Biochemist: The target is a response regulator from Bacteroidota, possibly just one domain of it: MYKIQIKNVLLAEDDEEDVLLFETVLSELNQEVKVDVASDGNELMKILNQVATLPEMIFLDLNMPHKNGFECLREIKSNEKWNSIKIVILSTSSQPQQIETAYKGGADLYLAKPVSYTHFKNMMEKCLSLNWEDLKQTVF

The starting nanobody is: QLQLVESGGGLVQAGGSLRLSCTASGSAHIMGWFRQGPGKEREFVAYIYWYRDNTYYADSVKGRFTISRDNAKNTLYLQMNSLKSEDTAVYYCAALPLDFSDEPVWGKGTRVTVSS

Structure prediction before any mutation:
């Protein structure tokens, strides 16, 4: 059983059904986790500039209108105020070159979106429970 | 489904060297090596991020073992130098798949025996 210690997350996702799925899953895992949502990259940047407390983790869809996920990743990781935020990419693509590009851009984790609710819930539970200094304790 | 195949185990004299290989059939976030000595629990040896240069080692092997990868060949390596009898174990390759599937993937293992 994983213990979720993350309290503040931000989801950057333009698909309303994926947002609802994400929020539902997180509520089932831990009702105390606060989820903020940005529907595009420009809104994501506005939230980061305006919040009193930065999110501990951002789940980032690479394909968003106005400012795509790679542009957001680069901007966040190049900013000294934000570059310590853990960024988890959520994507339907498992192409090695896209994965490599995301990690070179500073992503902390790249996750392939699963097709089932149960798999997505298990994936989120593991992700929210990660020990970023020693991943083997969480995932092995 | 991700599959891992280890090779390179064998008999080696104390002080000698051996290189283990593990070929993966697909992509992973992290790959690593664990080992199980006679009568012991499986223990961590080393792991590496597949798309970054971060490496991590157990204290018992630091300075003697080197983990590395060749992404073009989808192959993980463990270079073991200055081997000791306590390094005798079955060595297992392990991987964390991209989709955080329910369990880590394990290979079947390759035996390393260090004679004194």
């Amino acid at each position: 059983m994983y213990k979720i210690q993350i309290k503040n997350v931000l989801l950057a996702e333009d698909d309303e059904e994926d947002v609802l799925l994400f929020e539902t899953v997180l509520s089932e895992l831990n009702q105390e986790v606060k989820v903020d949502v940005a529907s595009d990259g420009n809104e994501l940047m506005k939230i980061l500039n305006q919040v009193a407390t930065l999110p501990e983790m951002i789940f980032l869809d690479l394909n968003m209108p106005h400012k795509n996920g790679f542009e957001c990743l680069r901007e966040i990781k190049s900013n000294e105020k934000w570059n310590s935020i853990k960024i988890v990419i959520l994507s339907t693509s498992s192409q090695p070159q896209q994965i490599e590009t995301a990690y070179k851009g500073g992503a902390d984790l790249y996750l392939a979106k699963p097709v089932s609710y149960t798999h997505f819930k298990n994936m989120m539970e593991k992700c929210l429970s990660l020990n970023w200094e020693d991943l083997k304790q969480t995932v092995f | 489904q991700l599959q891992l195949v280890e090779s390179g185990g064998g008999l080696v004299q104390a002080g000698g060297s051996l290189r283990l290989s593990c070929t993966a059939s697909g992509s992973a976030h992290i790959m690593g090596w664990f080992r199980q000595g006679p009568g012991k629990e499986r223990e961590f040896v080393a792991y590496i991020y597949w798309y970054r240069d971060n490496t991590y080692y157990a204290d018992s092997v630091k300075g003697r073992f080197t983990i590395s990868r060749d992404n073009a060949k989808n192959t993980l390596y463990l270079q073991m130098n200055s081997l000791k009898s306590e390094d005798t174990a079955v060595y297992y390759c392990a991987a964390l798949p991209l989709d955080f599937s329910d369990e880590p993937v394990w290979g079947k293992g390759t035996r390393v025996t260090v004679s004194s």

Structural biologist: All the structures and effects on binding here are computed predictions, not measurements.

Biochemist: What does S27K/Y49F do? The binder's Ser27 grazes target Pro96, and its Tyr49 rests against target Leu135.

Structural biologist: The pair is predicted to be tolerated, with no real gain, so the starting design remains the parent. Lys27 sits more fully against Pro96, and Phe49 still meets Leu135, a contact that apparently needs no hydroxyl.

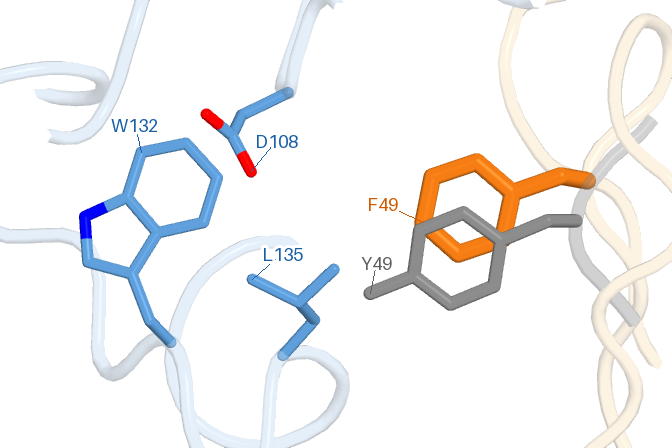
Y49F near target Asp108, Trp132 and Leu135, with the old side chain gray, the new one orange and target residues blue. Here and below, any dashes link polar atoms that lie close in one sampled model; the description keeps to bonds found in a majority of the models.

Biochemist: Binder Tyr47 hydrogen-bonds to the target's Leu135 backbone and leans on its Lys136. What about Y47R?

Structural biologist: That mutant is expected to be a weaker binder and is dropped. It has no reliable modelled pose, so I can only guess that losing the ring or putting a positive charge near Lys136 is costly in this parent.

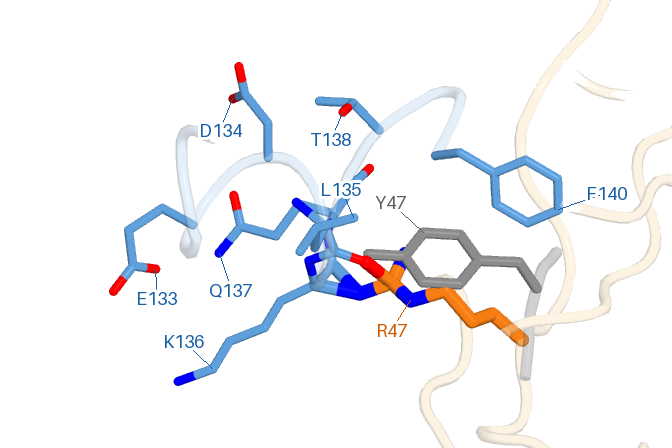
Y47R beside target Asp134, Leu135 and Lys136.

Biochemist: And the opposite charge in place of that tyrosine, Y47E?

Structural biologist: It is also inferior by the score, and its placement is uncertain. Since both charges do poorly, this parent probably benefits from the tyrosine itself, which stays.

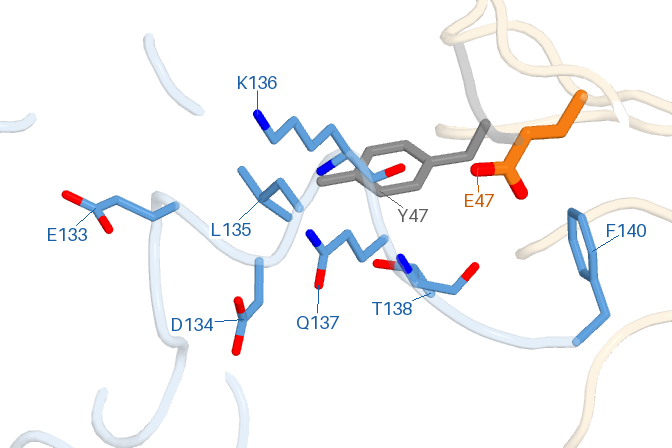
Y47E beside target Asp134, Leu135 and Lys136.

Biochemist: How about R52W/L96F? Binder Arg52 touches target Tyr103 and hydrogen-bonds to the Asp108 backbone, while binder Leu96 meets target Val139.

Structural biologist: Together they are predicted to destabilize the complex, so neither is kept. The new contacts can't be read with confidence. Tryptophan may fail to replace arginine's hydrogen bond, but either change could be responsible.

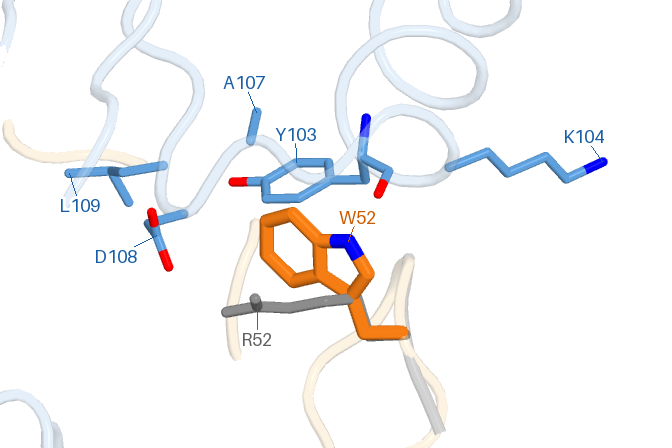
R52W laid onto the parent's pose, near target Tyr103, Lys104 and Asp108.

Biochemist: Binder Tyr51 lies across target Ile99, Glu100 and Tyr103, and binder Ala95 just brushes target Phe140. What happens with Y51K/A95I?

Structural biologist: It is predicted to be severely damaging, and the parent stands. No dependable pose emerges. Losing a broad aromatic surface could hurt, as could crowding from isoleucine, and this mutant can't separate the two.

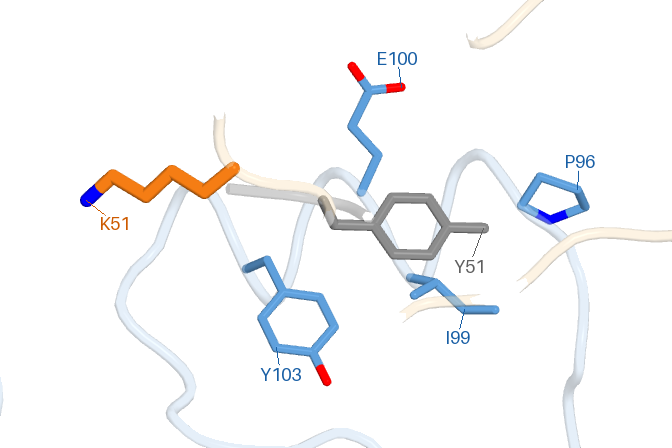
Y51K laid onto the parent's pose, near target Ile99, Glu100 and Tyr103.

Biochemist: Binder Asp102 hydrogen-bonds through its backbone to target Lys126. What does D102G do?

Structural biologist: It comes out about level by the score and isn't adopted. Glycine makes the same bond, which makes sense for a main-chain contact.

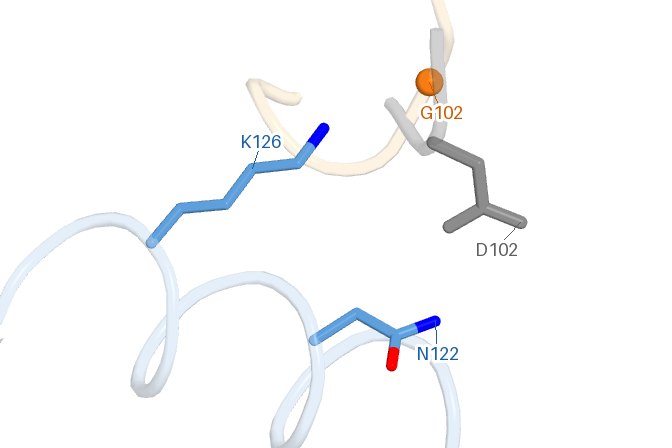
D102G near target Asn122 and Lys126.

Biochemist: And Y56K, where the binder's tyrosine hardly reaches target Glu133?

Structural biologist: The change is predicted to be tolerated, but the parent stays. Lys56 forms a salt bridge with target Asp134, while the binder loses Tyr47's hydrogen bond and Ala94's contact with target Phe140. The gain and losses may cancel.

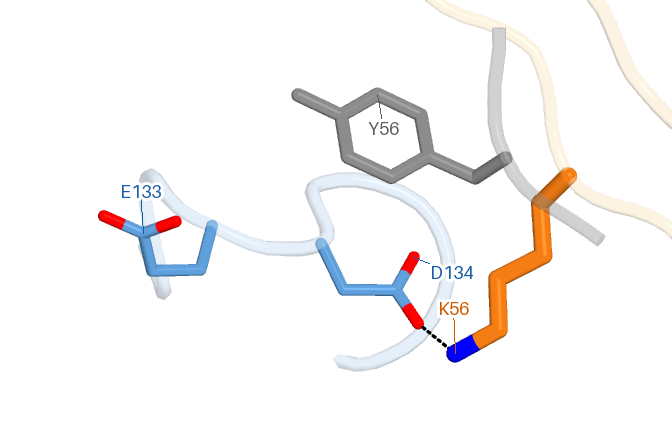
Y56K near target Glu133 and Asp134.

Biochemist: What if L96W enlarges the binder's leucine that sits against target Val139?

Structural biologist: Predicted binding is about unchanged, so leucine remains. Trp96 keeps Val139 and reaches target Lys126, and binder Asp102 picks up target Asn122. There seems to be room for a large ring, though more contact brings no evident benefit.

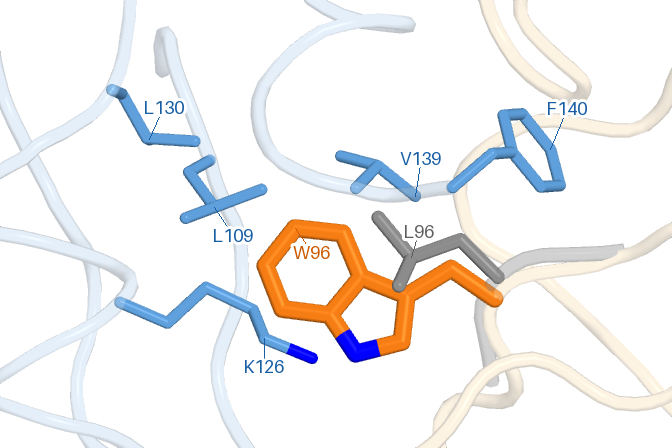
L96W among target Lys126, Leu130, Val139 and Phe140.

Biochemist: Pro104 is one of the binder residues around target Phe140. How does P104L fare?

Structural biologist: It is predicted to be damaging, and proline is retained. The mutant can't be placed reliably. Leucine is also hydrophobic, so proline's compact shape or its restraint on the loop may be what matters.

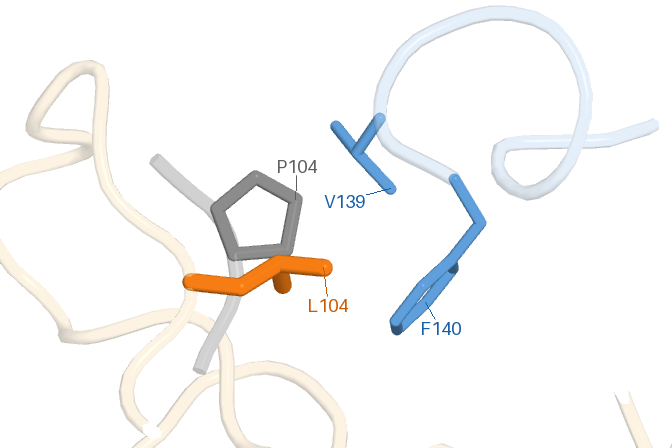
P104L near target Val139 and Phe140.

Biochemist: Back at binder Asp102, with its backbone bond to target Lys126, what about D102E?

Structural biologist: This one is expected to be a stronger binder and becomes the parent. Glu102 keeps that bond, and elsewhere binder Tyr47 loses its hydrogen bond to target Leu135. The contacts don't explain the improvement.

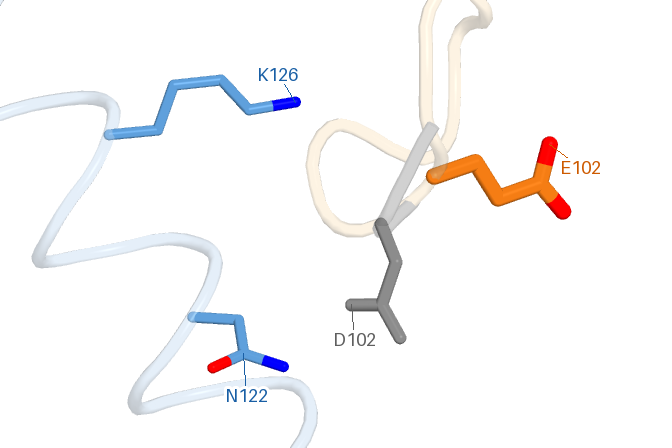
D102E near target Asn122 and Lys126.

Biochemist: In this parent, binder Tyr47 just rests on target Lys136. What does Y47R do here?

Structural biologist: Now it is predicted to be advantageous, and it is carried forward with D102E. Arg47 lies against target Leu135, which binder Tyr49 largely releases. Binder Ser27 gains a hydrogen bond to target Glu100, and binder His29 leaves target Tyr110 to pack against Tyr103 and bond to the Asp108 backbone.

Only D102E distinguishes this from the earlier Y47R mutant, so the effect depends on context. Perhaps the tyrosine is easier to replace once its hydrogen bond is gone, letting the interface settle differently.

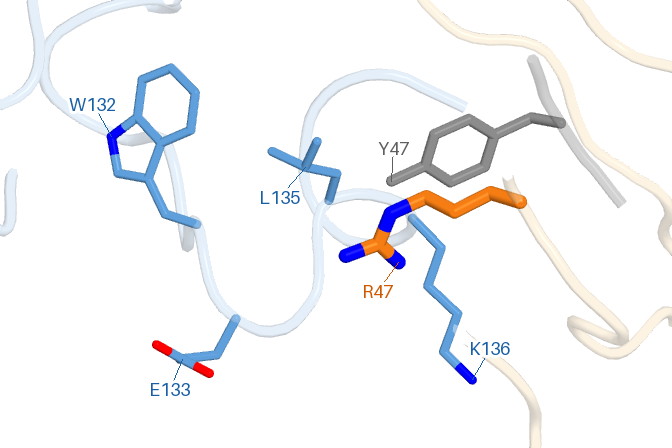
Y47R near target Trp132, Glu133, Leu135 and Lys136.

Biochemist: Binder Phe100 nestles among target Leu109, Lys126, Cys127 and Leu130, and shares a main-chain hydrogen bond with target Tyr110. What about F100W?

Structural biologist: It is predicted to destabilize the complex greatly and is discarded. Yet Trp100 keeps all those contacts and adds target Met123, so the contacts alone don't account for it. The larger ring may strain a pocket better sized for phenylalanine.

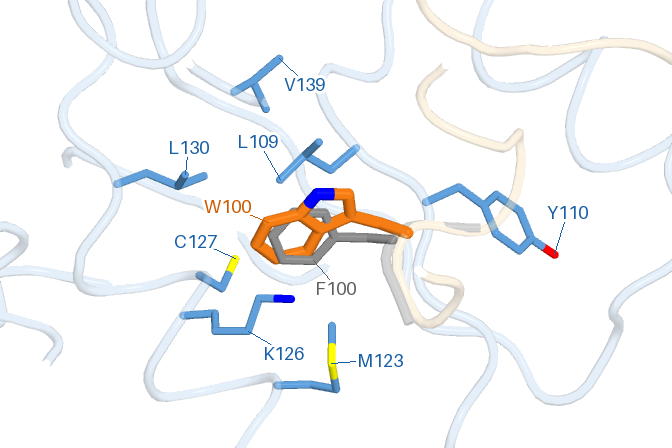
F100W among target Leu109, Met123, Lys126, Cys127 and Leu130.

Biochemist: Binder Tyr49 now only skims target Leu135, and binder Ser101 touches target Met123. What does Y49R/S101N give?

Structural biologist: The mutant is superior by the score, and both changes join the parent. Arg49 forms a salt bridge with target Asp108, despite approaching the like charge of target Lys86. Asn101 contacts target Leu111 and hydrogen-bonds to His119 and the Ala112 backbone.

Meanwhile, binder Arg52 trades its own salt bridge with Asp108 for a hydrogen bond to the target's Lys104 backbone. Binder Phe100 gains target Met123, and binder Asp99 loses its packing against Ala112. The new polar pairings plausibly help, but neither change can be credited alone.

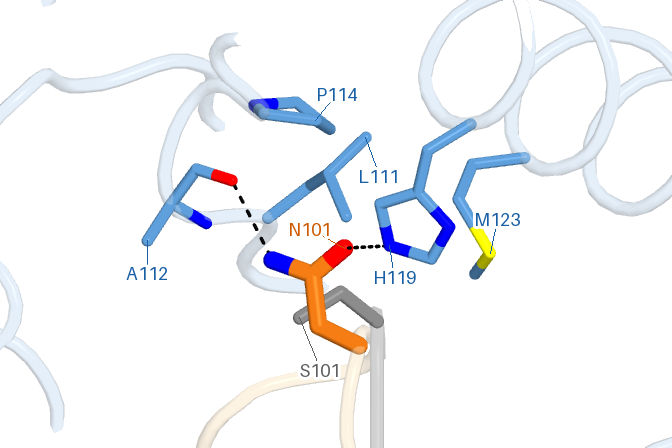
S101N near target Leu111, Ala112, His119 and Met123.

Biochemist: Binder Glu103 has no consistent contact with the target. What about E103Y?

Structural biologist: It is predicted to be neutral and isn't kept. The new tyrosine finds no lasting partner either, although binder Tyr56 gains a contact with target Asp134. This position probably contributes little to the interface.

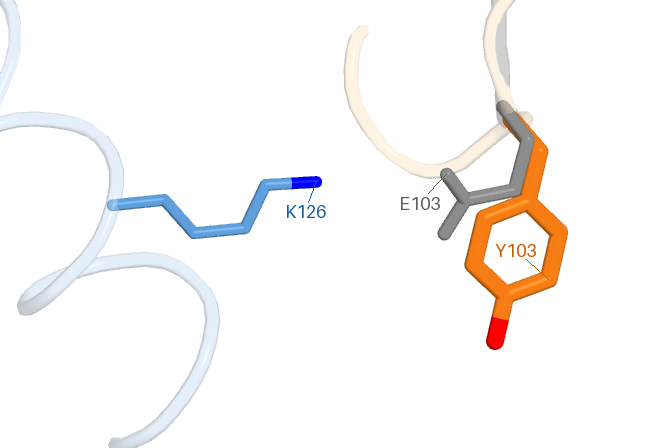
E103Y with target Lys126.

Biochemist: Binder Tyr51 now hydrogen-bonds to target Glu100 and lies against it, Tyr103 and Lys104. How does Y51R do?

Structural biologist: It is expected to be a much weaker binder, so tyrosine stays. Arg51 touches the same residues and makes a salt bridge with Glu100, and binder Asn101 adds packing against target His119. I infer that a charge pair can't substitute for the rigid aromatic ring, which also fits the Y51K/A95I result.

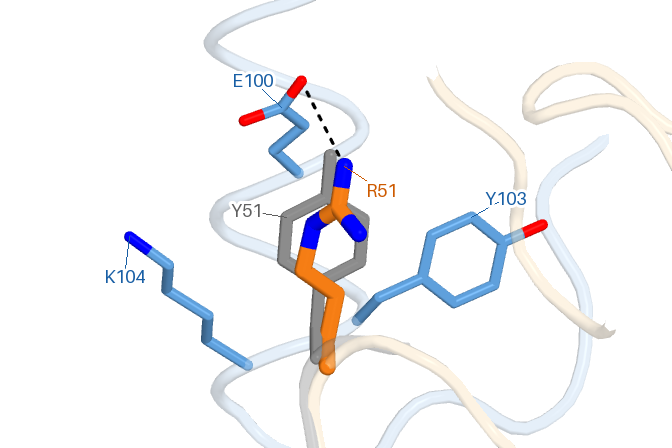
Y51R near target Glu100, Tyr103 and Lys104.

Biochemist: Which design comes out best overall?

Structural biologist: The one carrying Y47R/Y49R/S101N/D102E. It is far superior to the start by the score, and its interface is predicted with confidence. Its sequence is: QLQLVESGGGLVQAGGSLRLSCTASGSAHIMGWFRQGPGKEREFVARIRWYRDNTYYADSVKGRFTISRDNAKNTLYLQMNSLKSEDTAVYYCAALPLDFNEEPVWGKGTRVTVSS

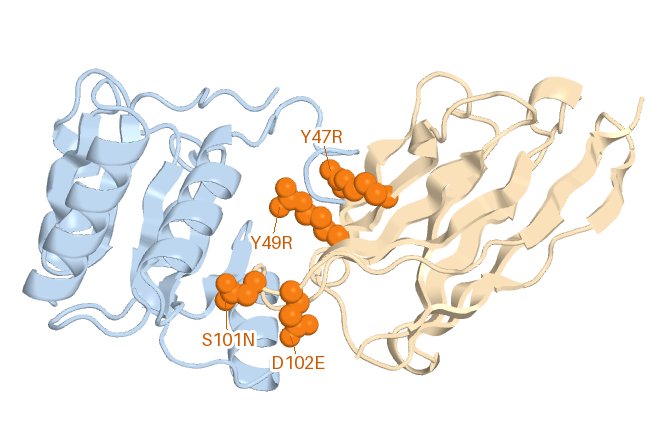
The whole final complex, with the target pale blue, the binder pale orange and the side chains changed by Y47R/Y49R/S101N/D102E as orange spheres.

Biochemist: So what does this target want from a binder?

Structural biologist: The predictions favor well-fitted aromatic and hydrophobic contacts. Binder Phe100 sits among target Leu109, Met123, Lys126 and Cys127, while binder Tyr51 and Leu98 cover the target helix around Glu100 and Tyr103. Target Phe140 is surrounded by binder Ile30, Phe34, Ala94, Pro104 and Trp106.

Around these, they favor binder Arg49 facing target Asp108, together with binder Asn101 bonding to target Ala112 and His119. They also favor glutamate at binder position 102, and arginine at 47 once that glutamate is present. Binder positions 27, 56, 96 and 103 look permissive, with little to gain. The predictions argue against tryptophan at 100, a flexible positive side chain at 51, leucine at 104, the R52W/L96F pair, and either charge at 47 in the starting background.